# Nanobody substitutions against a DUF7668 domain

The target is a DUF7668 domain-containing protein from Sphingomonadales: MAEKDDAEHPIPLEWRPLLTNVAAAFVEGDFGLERGIEGVAPVDAETQEWIAESIDAYGETLAPLDPTVWERSCYSWDGANNHWRLLVDLTTVAEPVSDLVLHARLSDTDPPMLTIYAVYVP

The starting binder is a nanobody (VHH): EVQLVESGGGLVQAGGSLRLSCAASGSTGPIILMRWYRQAPGKQRELVASIYSNDKTKYVDSVKGRFTISRDNAENTLYLQMNSLKPEDTAVYYCWDLRVGDDVYQYWGQGTQVTVSS

Computed backbone of the complex, before any changes:
Amino acid sequence: MAEKDDAEHPIPLEWRPLLTNVAAAFVEGDFGLERGIEGVAPVDAETQEWIAESIDAYGETLAPLDPTVWERSCYSWDGANNHWRLLVDLTTVAEPVSDLVLHARLSDTDPPMLTIYAVYVP
Amino acid sequence: EVQLVESGGGLVQAGGSLRLSCAASGSTGPIILMRWYRQAPGKQRELVASIYSNDKTKYVDSVKGRFTISRDNAENTLYLQMNSLKPEDTAVYYCWDLRVGDDVYQYWGQGTQVTVSS
């Protein structure tokens, strides 16, 4: 069960398939998640464009998430907005754990809904 | 609330140089992307240069080799060094940034006038 404190914690096993599916869609160039992923909100046109630009500027090709991304990826609780903030390291062909981070939020609902915020280098 | 304030604009002769600055105040979240735009009289606003969170830069063709976008994270300031200025560079220049806070937010500066005379 995910903690609702001020600390960062490893991404729970039960959330990892959803995040893996988002990364896989980005590998195929679907930055708007237009093909749809159950449990993930659509990505609006501006956010899609900024994500695509940030990945292009990074200059490496995304690859499906390597299992080692979970060693550093984390969540924290945002009690003011009643959601979980997620930071997930992305994988590139050259880097199992790249400097690119997926920033998303997950609703505290059943079932939960994932919303994609950004991709950037912290 | 973030506020962006440009400075460094002015009148310069063709071939001259100017350095624009954009100071951000009230910033609390990570920067995703920062840009300079410009708008000449009677024209639509156009992108000039971008700098990404990993410091990679991109430029519109008309300014490549003449303009350099940079930033100073400690001072929360974006710069545009403009060299070899031409009359067609005359415009109001705007800074823009994209930040993570409790959501993702865009912020615009008020603009600074650059006028290049022959």

The site joins a helical patch on the target (E46, W50, E53, S54, D56, A57) to a strand surface (H103, Y117, A118, Y120) and the loop residue V121. The binder meets it with all three CDR loops. Numbering is sequential along each chain, with no antibody scheme, and every substitution is in the binder. All structures and binding effects here come from computation, not experiment.

## The helical patch around target W50 and E53

Problem: What do R35Q in CDR1 and L98V in CDR3 do to the starting design?

Solution: The variant ranks far lower. Binder R35 originally forms a salt bridge with target E53, and binder L98 rests against target W50. Glutamine removes the charge and valine shortens the reach, so either could explain why no reliable pose emerges.

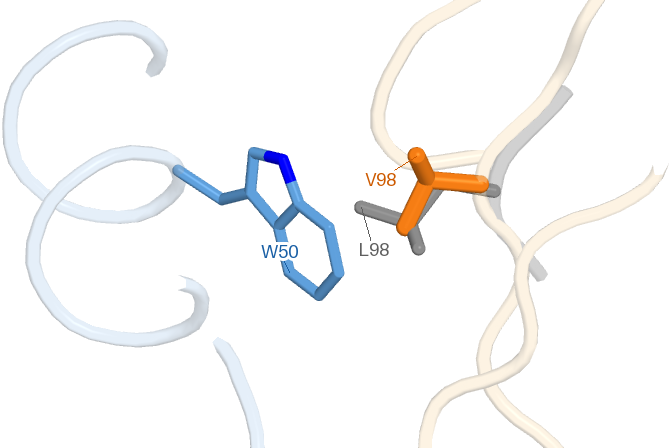
L98V beside target W50, with the old side chain gray, the new one orange and target residues blue. The close-ups each come from a single predicted structure, whose polar contacts are dashed; some don't hold up in repeat predictions, and the text doesn't count them.

Problem: How does the starting design respond to G29L in CDR1 and Y52F in CDR2?

Solution: It ranks higher, and both substitutions carry forward. Position 29 has no stable target contact either way, while F52 covers target E53, S54 and A57 as tyrosine does. Elsewhere, binder P30, S53 and N54 each give up a contact, so the contacts do not explain the gain.

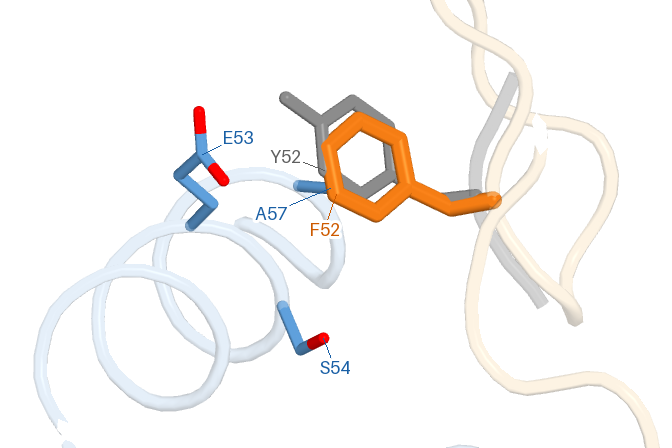
Y52F with target E53, S54 and A57.

Problem: What happens when F52N is paired with D102E in CDR3?

Solution: Predicted binding is far worse than for the best design so far. N52 trades the ring's packing for hydrogen bonds to target E53 and D56. E102 pairs with target R85, abandoning aspartate's hold on target N81 and Y117. The pose shifts, and binder R35 swaps target E53 for E49. The new polar contacts apparently cannot replace the earlier fit.

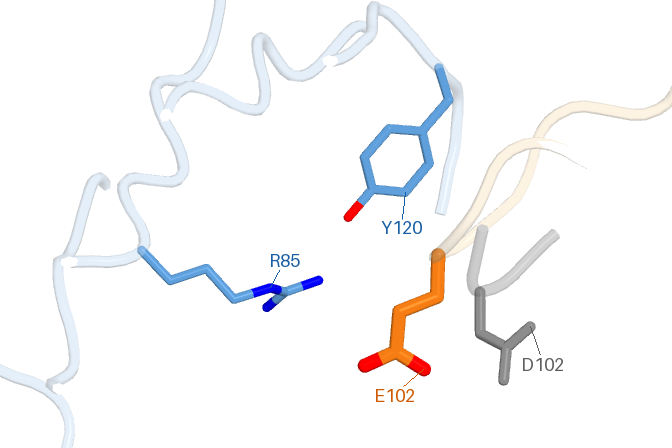
D102E with target R85 and Y120, the earlier binder superimposed on the variant's pose.

Problem: How do I32L in CDR1 and L98K fare?

Solution: Together they rank far lower. L32 still meets target A118 and Y120, and K98 still lies against target W50. However, binder V104 loses that tryptophan, and binder D102 loses its hydrogen bond to target N81. A charge within this nonpolar cluster may unsettle CDR3, though I32L could also contribute.

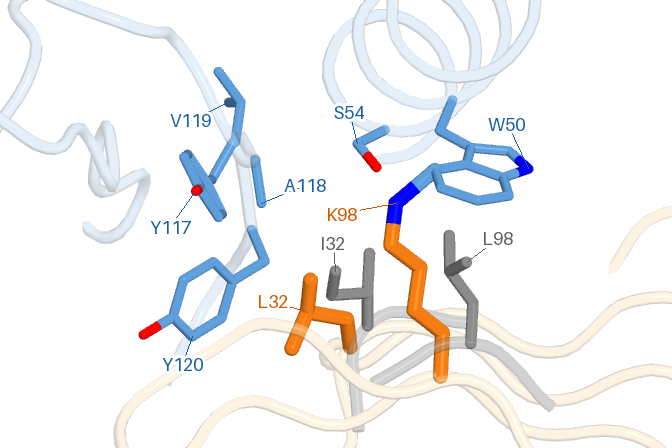
I32L and L98K with target W50, S54 and Y117 through Y120.

## CDR2 and the CDR3 loop

Problem: What comes of F52Y together with G101S and D103G in CDR3?

Solution: This variant is predicted to bind better and becomes the best design so far. Y52 keeps the ring contacts and adds a hydrogen bond to target E53, while binder S53 and N54 recover contacts with target V121 and A57. S101 gives up glycine's backbone bond to target R105, and both it and G103 only graze the target. Since tyrosine also occupies position 52 in the starting design, the hydroxyl need not be the whole story.

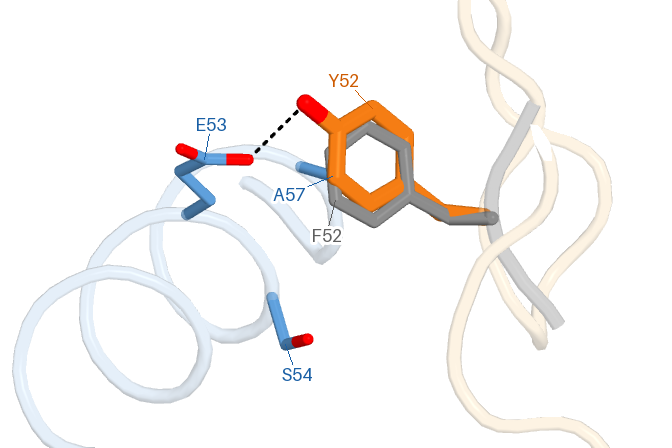
F52Y with target E53, S54 and A57.

Problem: Where does S53D in CDR2, combined with S101G and G103D, leave the design?

Solution: It ranks far lower, without a dependable pose. Binder S53 normally touches target V121 and hydrogen-bonds to its backbone. Aspartate may be poorly suited to that close approach, but the variant also undoes both recent CDR3 substitutions.

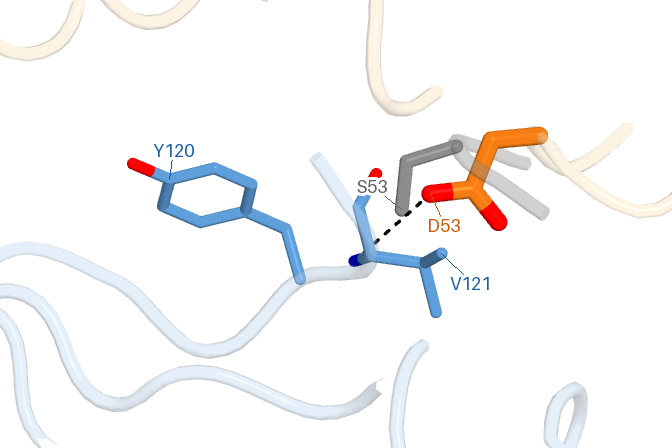
S53D near target Y120 and V121.

Problem: What is the effect of Y52S with V104W in CDR3?

Solution: The design is predicted to bind far worse, and its placement is uncertain. Serine removes the ring covering target E53, S54 and A57. Tryptophan adds bulk where binder V104 fits between target W50 and Y117. A gap at one position and crowding at the other are both plausible causes.

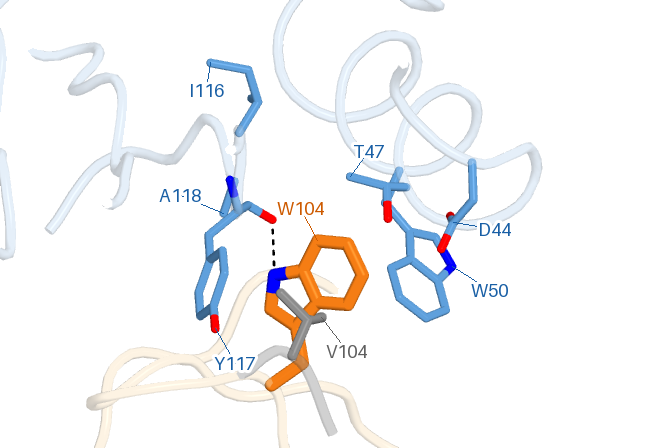
V104W among target D44, T47, W50, I116, Y117 and A118.

Problem: How do S53P and N54D in CDR2 combine with V100D in CDR3?

Solution: They rank far lower, and no trustworthy complex forms. In the best design so far, binder S53 and N54 hydrogen-bond to the backbone of target V121 and A57, respectively. Neither replacement side chain normally donates a hydrogen bond. D100 also puts a charge where valine nestles against target H103, Y117 and Y120, which is probably costly.

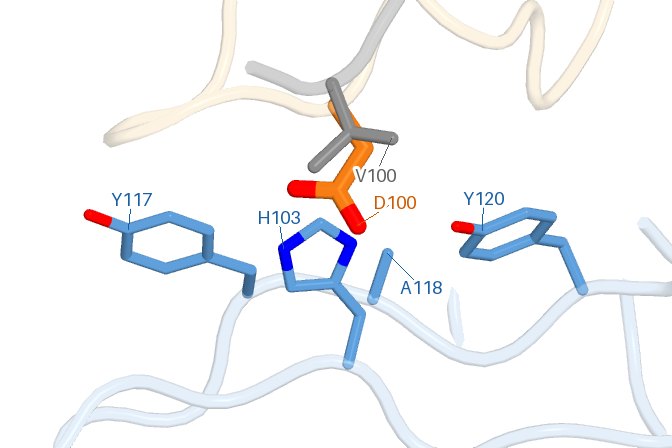
V100D with target H103, Y117, A118 and Y120, the variant overlaid on the earlier design's pose.

Problem: What follows from S53V and K56I in CDR2 plus L98F?

Solution: The ranking falls far below the best design so far. The binder adopts a different pose: V53 leaves target V121 for V93 and A94, I56 leaves target A57 for P96, and F98 leaves target W50 for a patch including V27 and P64. The more hydrophobic surface may favor another location without fitting it well.

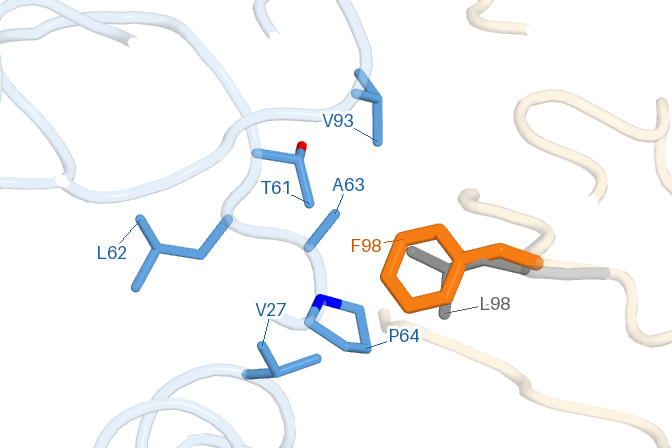
L98F with target V27, T61 through P64 and V93, the earlier binder superimposed on the variant's pose.

Problem: What do Y52R and G103L do?

Solution: Predicted binding becomes far worse, with no credible pose. Arginine could in principle pair with target E53, but it lacks the ring that lies across the helix. Binder G103 merely brushes target Y117, so leucine might act by restricting the loop's shape.

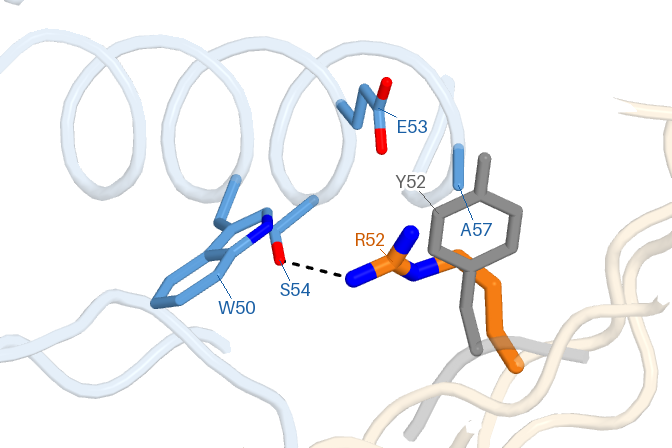
Y52R with target W50, E53, S54 and A57.

Problem: How does the design take K58Y in CDR2 with S101E and Q106T in CDR3?

Solution: It ranks far lower and has no settled placement. Tyrosine cannot reproduce the salt bridge from binder K58 to target D56, and threonine may fall short of target W50, which binder Q106 reaches. E101 adds charge at a position with little contact. Their separate effects are unknown.

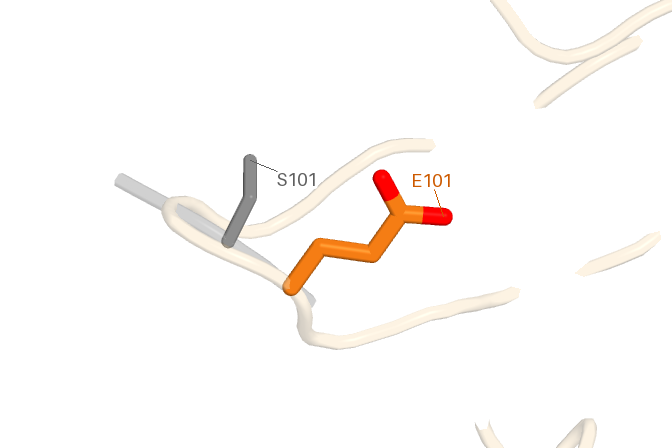
S101E, with no target residue close enough to be drawn.

## Binder position 33 and the helix

Problem: What results from L33R in CDR1 alongside S101G and G103D?

Solution: The variant ranks far lower. Leucine only skims target W50 and E53, whereas R33 contacts both, forming a salt bridge with E53 and hydrogen bonds to target S54 and the W50 backbone. Meanwhile, binder I32, Y52 and K56 lose packing contacts, and positions 101 and 103 remain peripheral. Arginine may displace its neighbors, or the CDR3 reversions may be responsible.

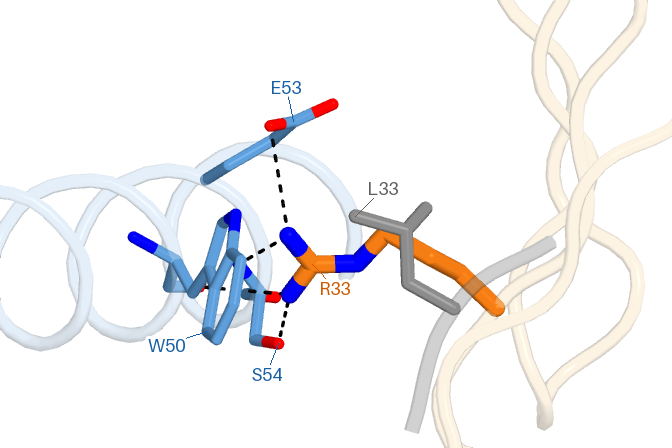
L33R with target W50, E53 and S54.

Problem: What happens with lysine at both L33K and L98K?

Solution: The binder is predicted to bind far worse, and its pose is unreliable. Both leucines face target W50, with L33 only just reaching it. Although target E53 offers a nearby negative charge, partly burying two lysines probably costs more than it returns.

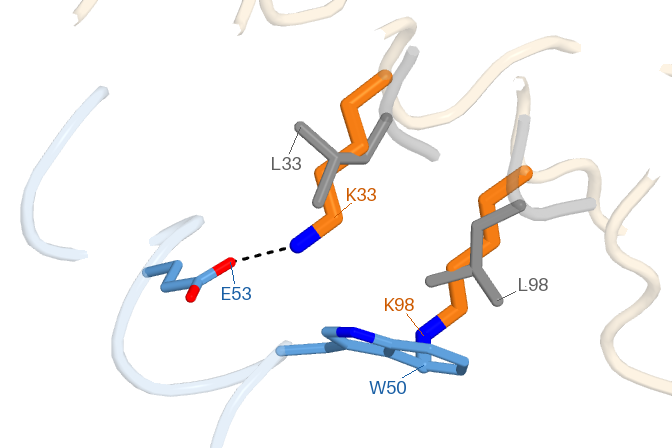
L33K and L98K with target W50 and E53.

Problem: How do L33I, K58H and L98Q compare with the best design so far?

Solution: They rank far lower, yielding no convincing complex. I33 stays nonpolar beside the helix, but mostly neutral histidine is a poor replacement for lysine opposite target D56. Glutamine also makes the contact with target W50 more polar. Those two changes seem the likelier causes, though neither is isolated.

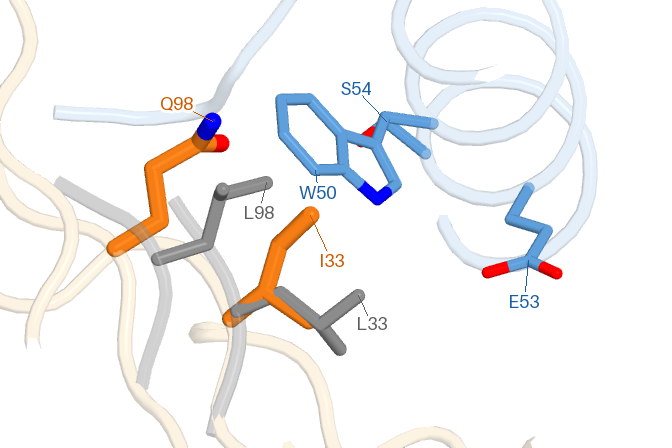
L33I and L98Q with target W50, E53 and S54.

## CDR3 and the target strands

Problem: What is the outcome of R35E, V100I and D102Q?

Solution: Predicted binding is far worse, with the pose left in doubt. E35 replaces the salt bridge to target E53 with likely repulsion. I100 enlarges the side chain facing the strands, and Q102 alters the residue that touches target N81 and bonds through its backbone to target Y117. Charge reversal is a natural suspect, but it is not tested alone.

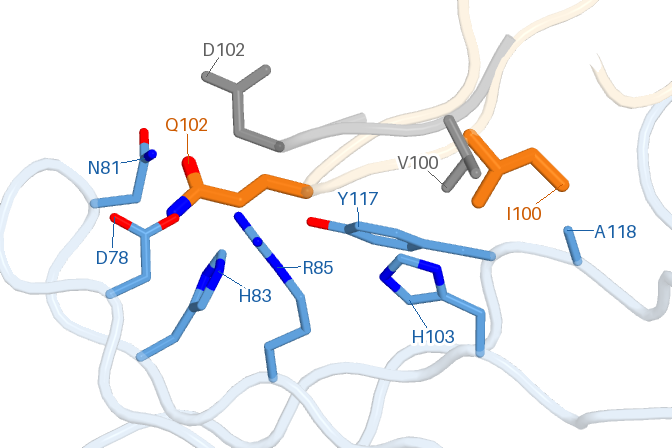
V100I and D102Q with target residues including N81, H103 and Y117, the variant overlaid on the earlier design's pose.

Problem: What do V100I and V104T do as a pair?

Solution: They rank far lower. I100 retains target H103 and Y120 but loses Y117, while T104 retains target Y117 but loses W50. Binder I32, S53 and N54 also shed contacts. This suggests a closely fitted surface, sensitive to an extra methyl group, a new hydroxyl or both.

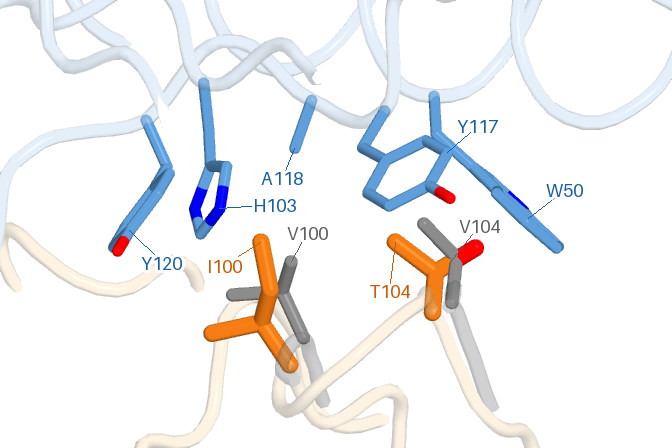
V100I and V104T with target W50, H103, Y117, A118 and Y120.

## The helix and its rim

Problem: How do L33M and M34S in CDR1 fare with D55G in CDR2?

Solution: The variant ranks higher, and all three substitutions are kept. M33 sits against target W50 and E53, which leucine hardly reaches, although binder Y52 loses target S54. Flexible, uncharged methionine plausibly fills this space well. Positions 34 and 55 make no lasting target contact before or after, but may contribute through loop shape.

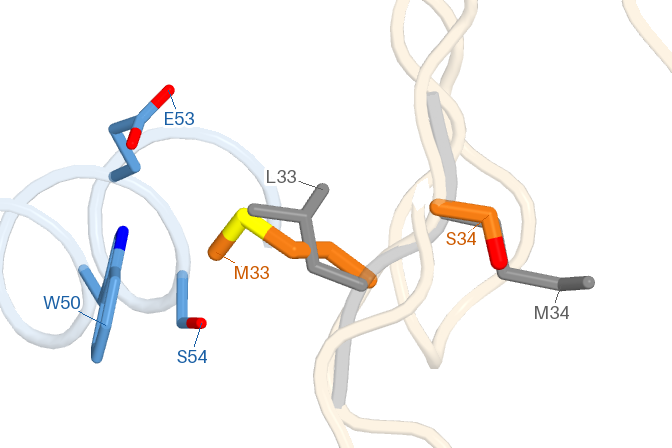
L33M and M34S with target W50, E53 and S54.

Problem: What do S53N, K58R and L98S bring?

Solution: They bring a far lower ranking and no well-defined pose. R58 preserves the charge that pairs with target D56, but N53 is bulkier than serine beside target V121. S98 removes most of the side chain touching target W50, which may be the greater loss.

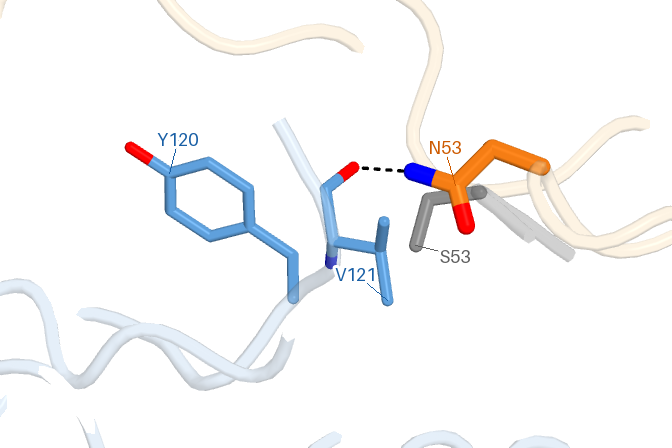
S53N near target Y120 and V121.

Problem: How does the design respond to K56M and Q106L?

Solution: It is predicted to bind worse. M56 contacts target A57 just as lysine does, but L106 no longer holds glutamine's contact with target W50. That loss may explain the decline, as may removing a positive charge near an acidic helix.

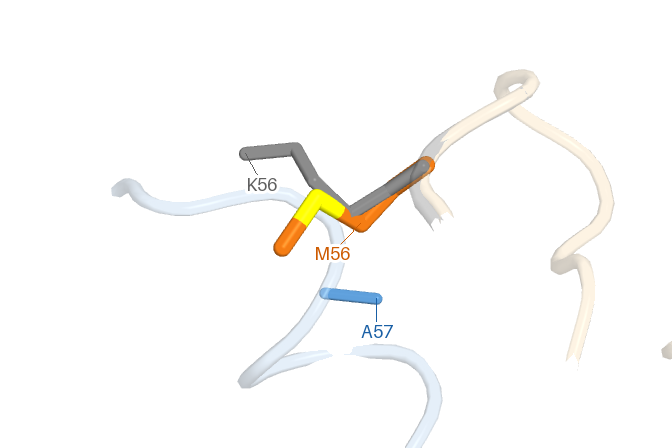
K56M beside target A57.

## What this target wants from a binder

The best design overall carries G29L, L33M, M34S, D55G, G101S and D103G. It ranks far higher than the start and has a confidently predicted interface.

Its sequence is: EVQLVESGGGLVQAGGSLRLSCAASGSTLPIIMSRWYRQAPGKQRELVASIYSNGKTKYVDSVKGRFTISRDNAENTLYLQMNSLKPEDTAVYYCWDLRVSDGVYQYWGQGTQVTVSS

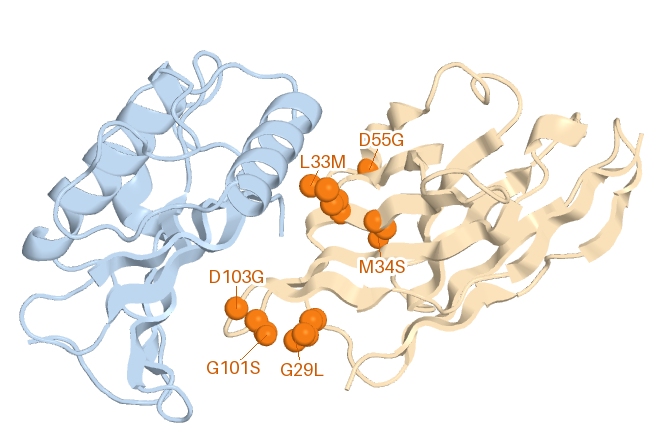
The final complex, with the target pale blue, the binder pale orange and side chains that differ from the start as orange spheres.

Because substitutions come in groups, preferences at single positions remain inferences. The predictions favor surrounding target W50 with uncharged side chains: binder M33, W96, L98, V104 and Q106. Every variant that replaces L98 ranks far lower. Against the target strands, they favor the compact nonpolar I32 and V100, with binder D102 bonding to target N81 and Y117.

Along the helix, they favor positive charges at binder 35 and 58, opposite target E53 and D56, and an aromatic ring at binder 52. The small polar binder residues S53 and N54 supply hydrogen bonds to the target backbone, and the peripheral positions 101 and 103 do well as serine and glycine.

The predictions argue against charge at binder 33, 98 or 100, against losing the ring at 52 or the salt bridges, and against reshaping the valines at 100 and 104. They favor new contacts that leave the existing fit largely intact.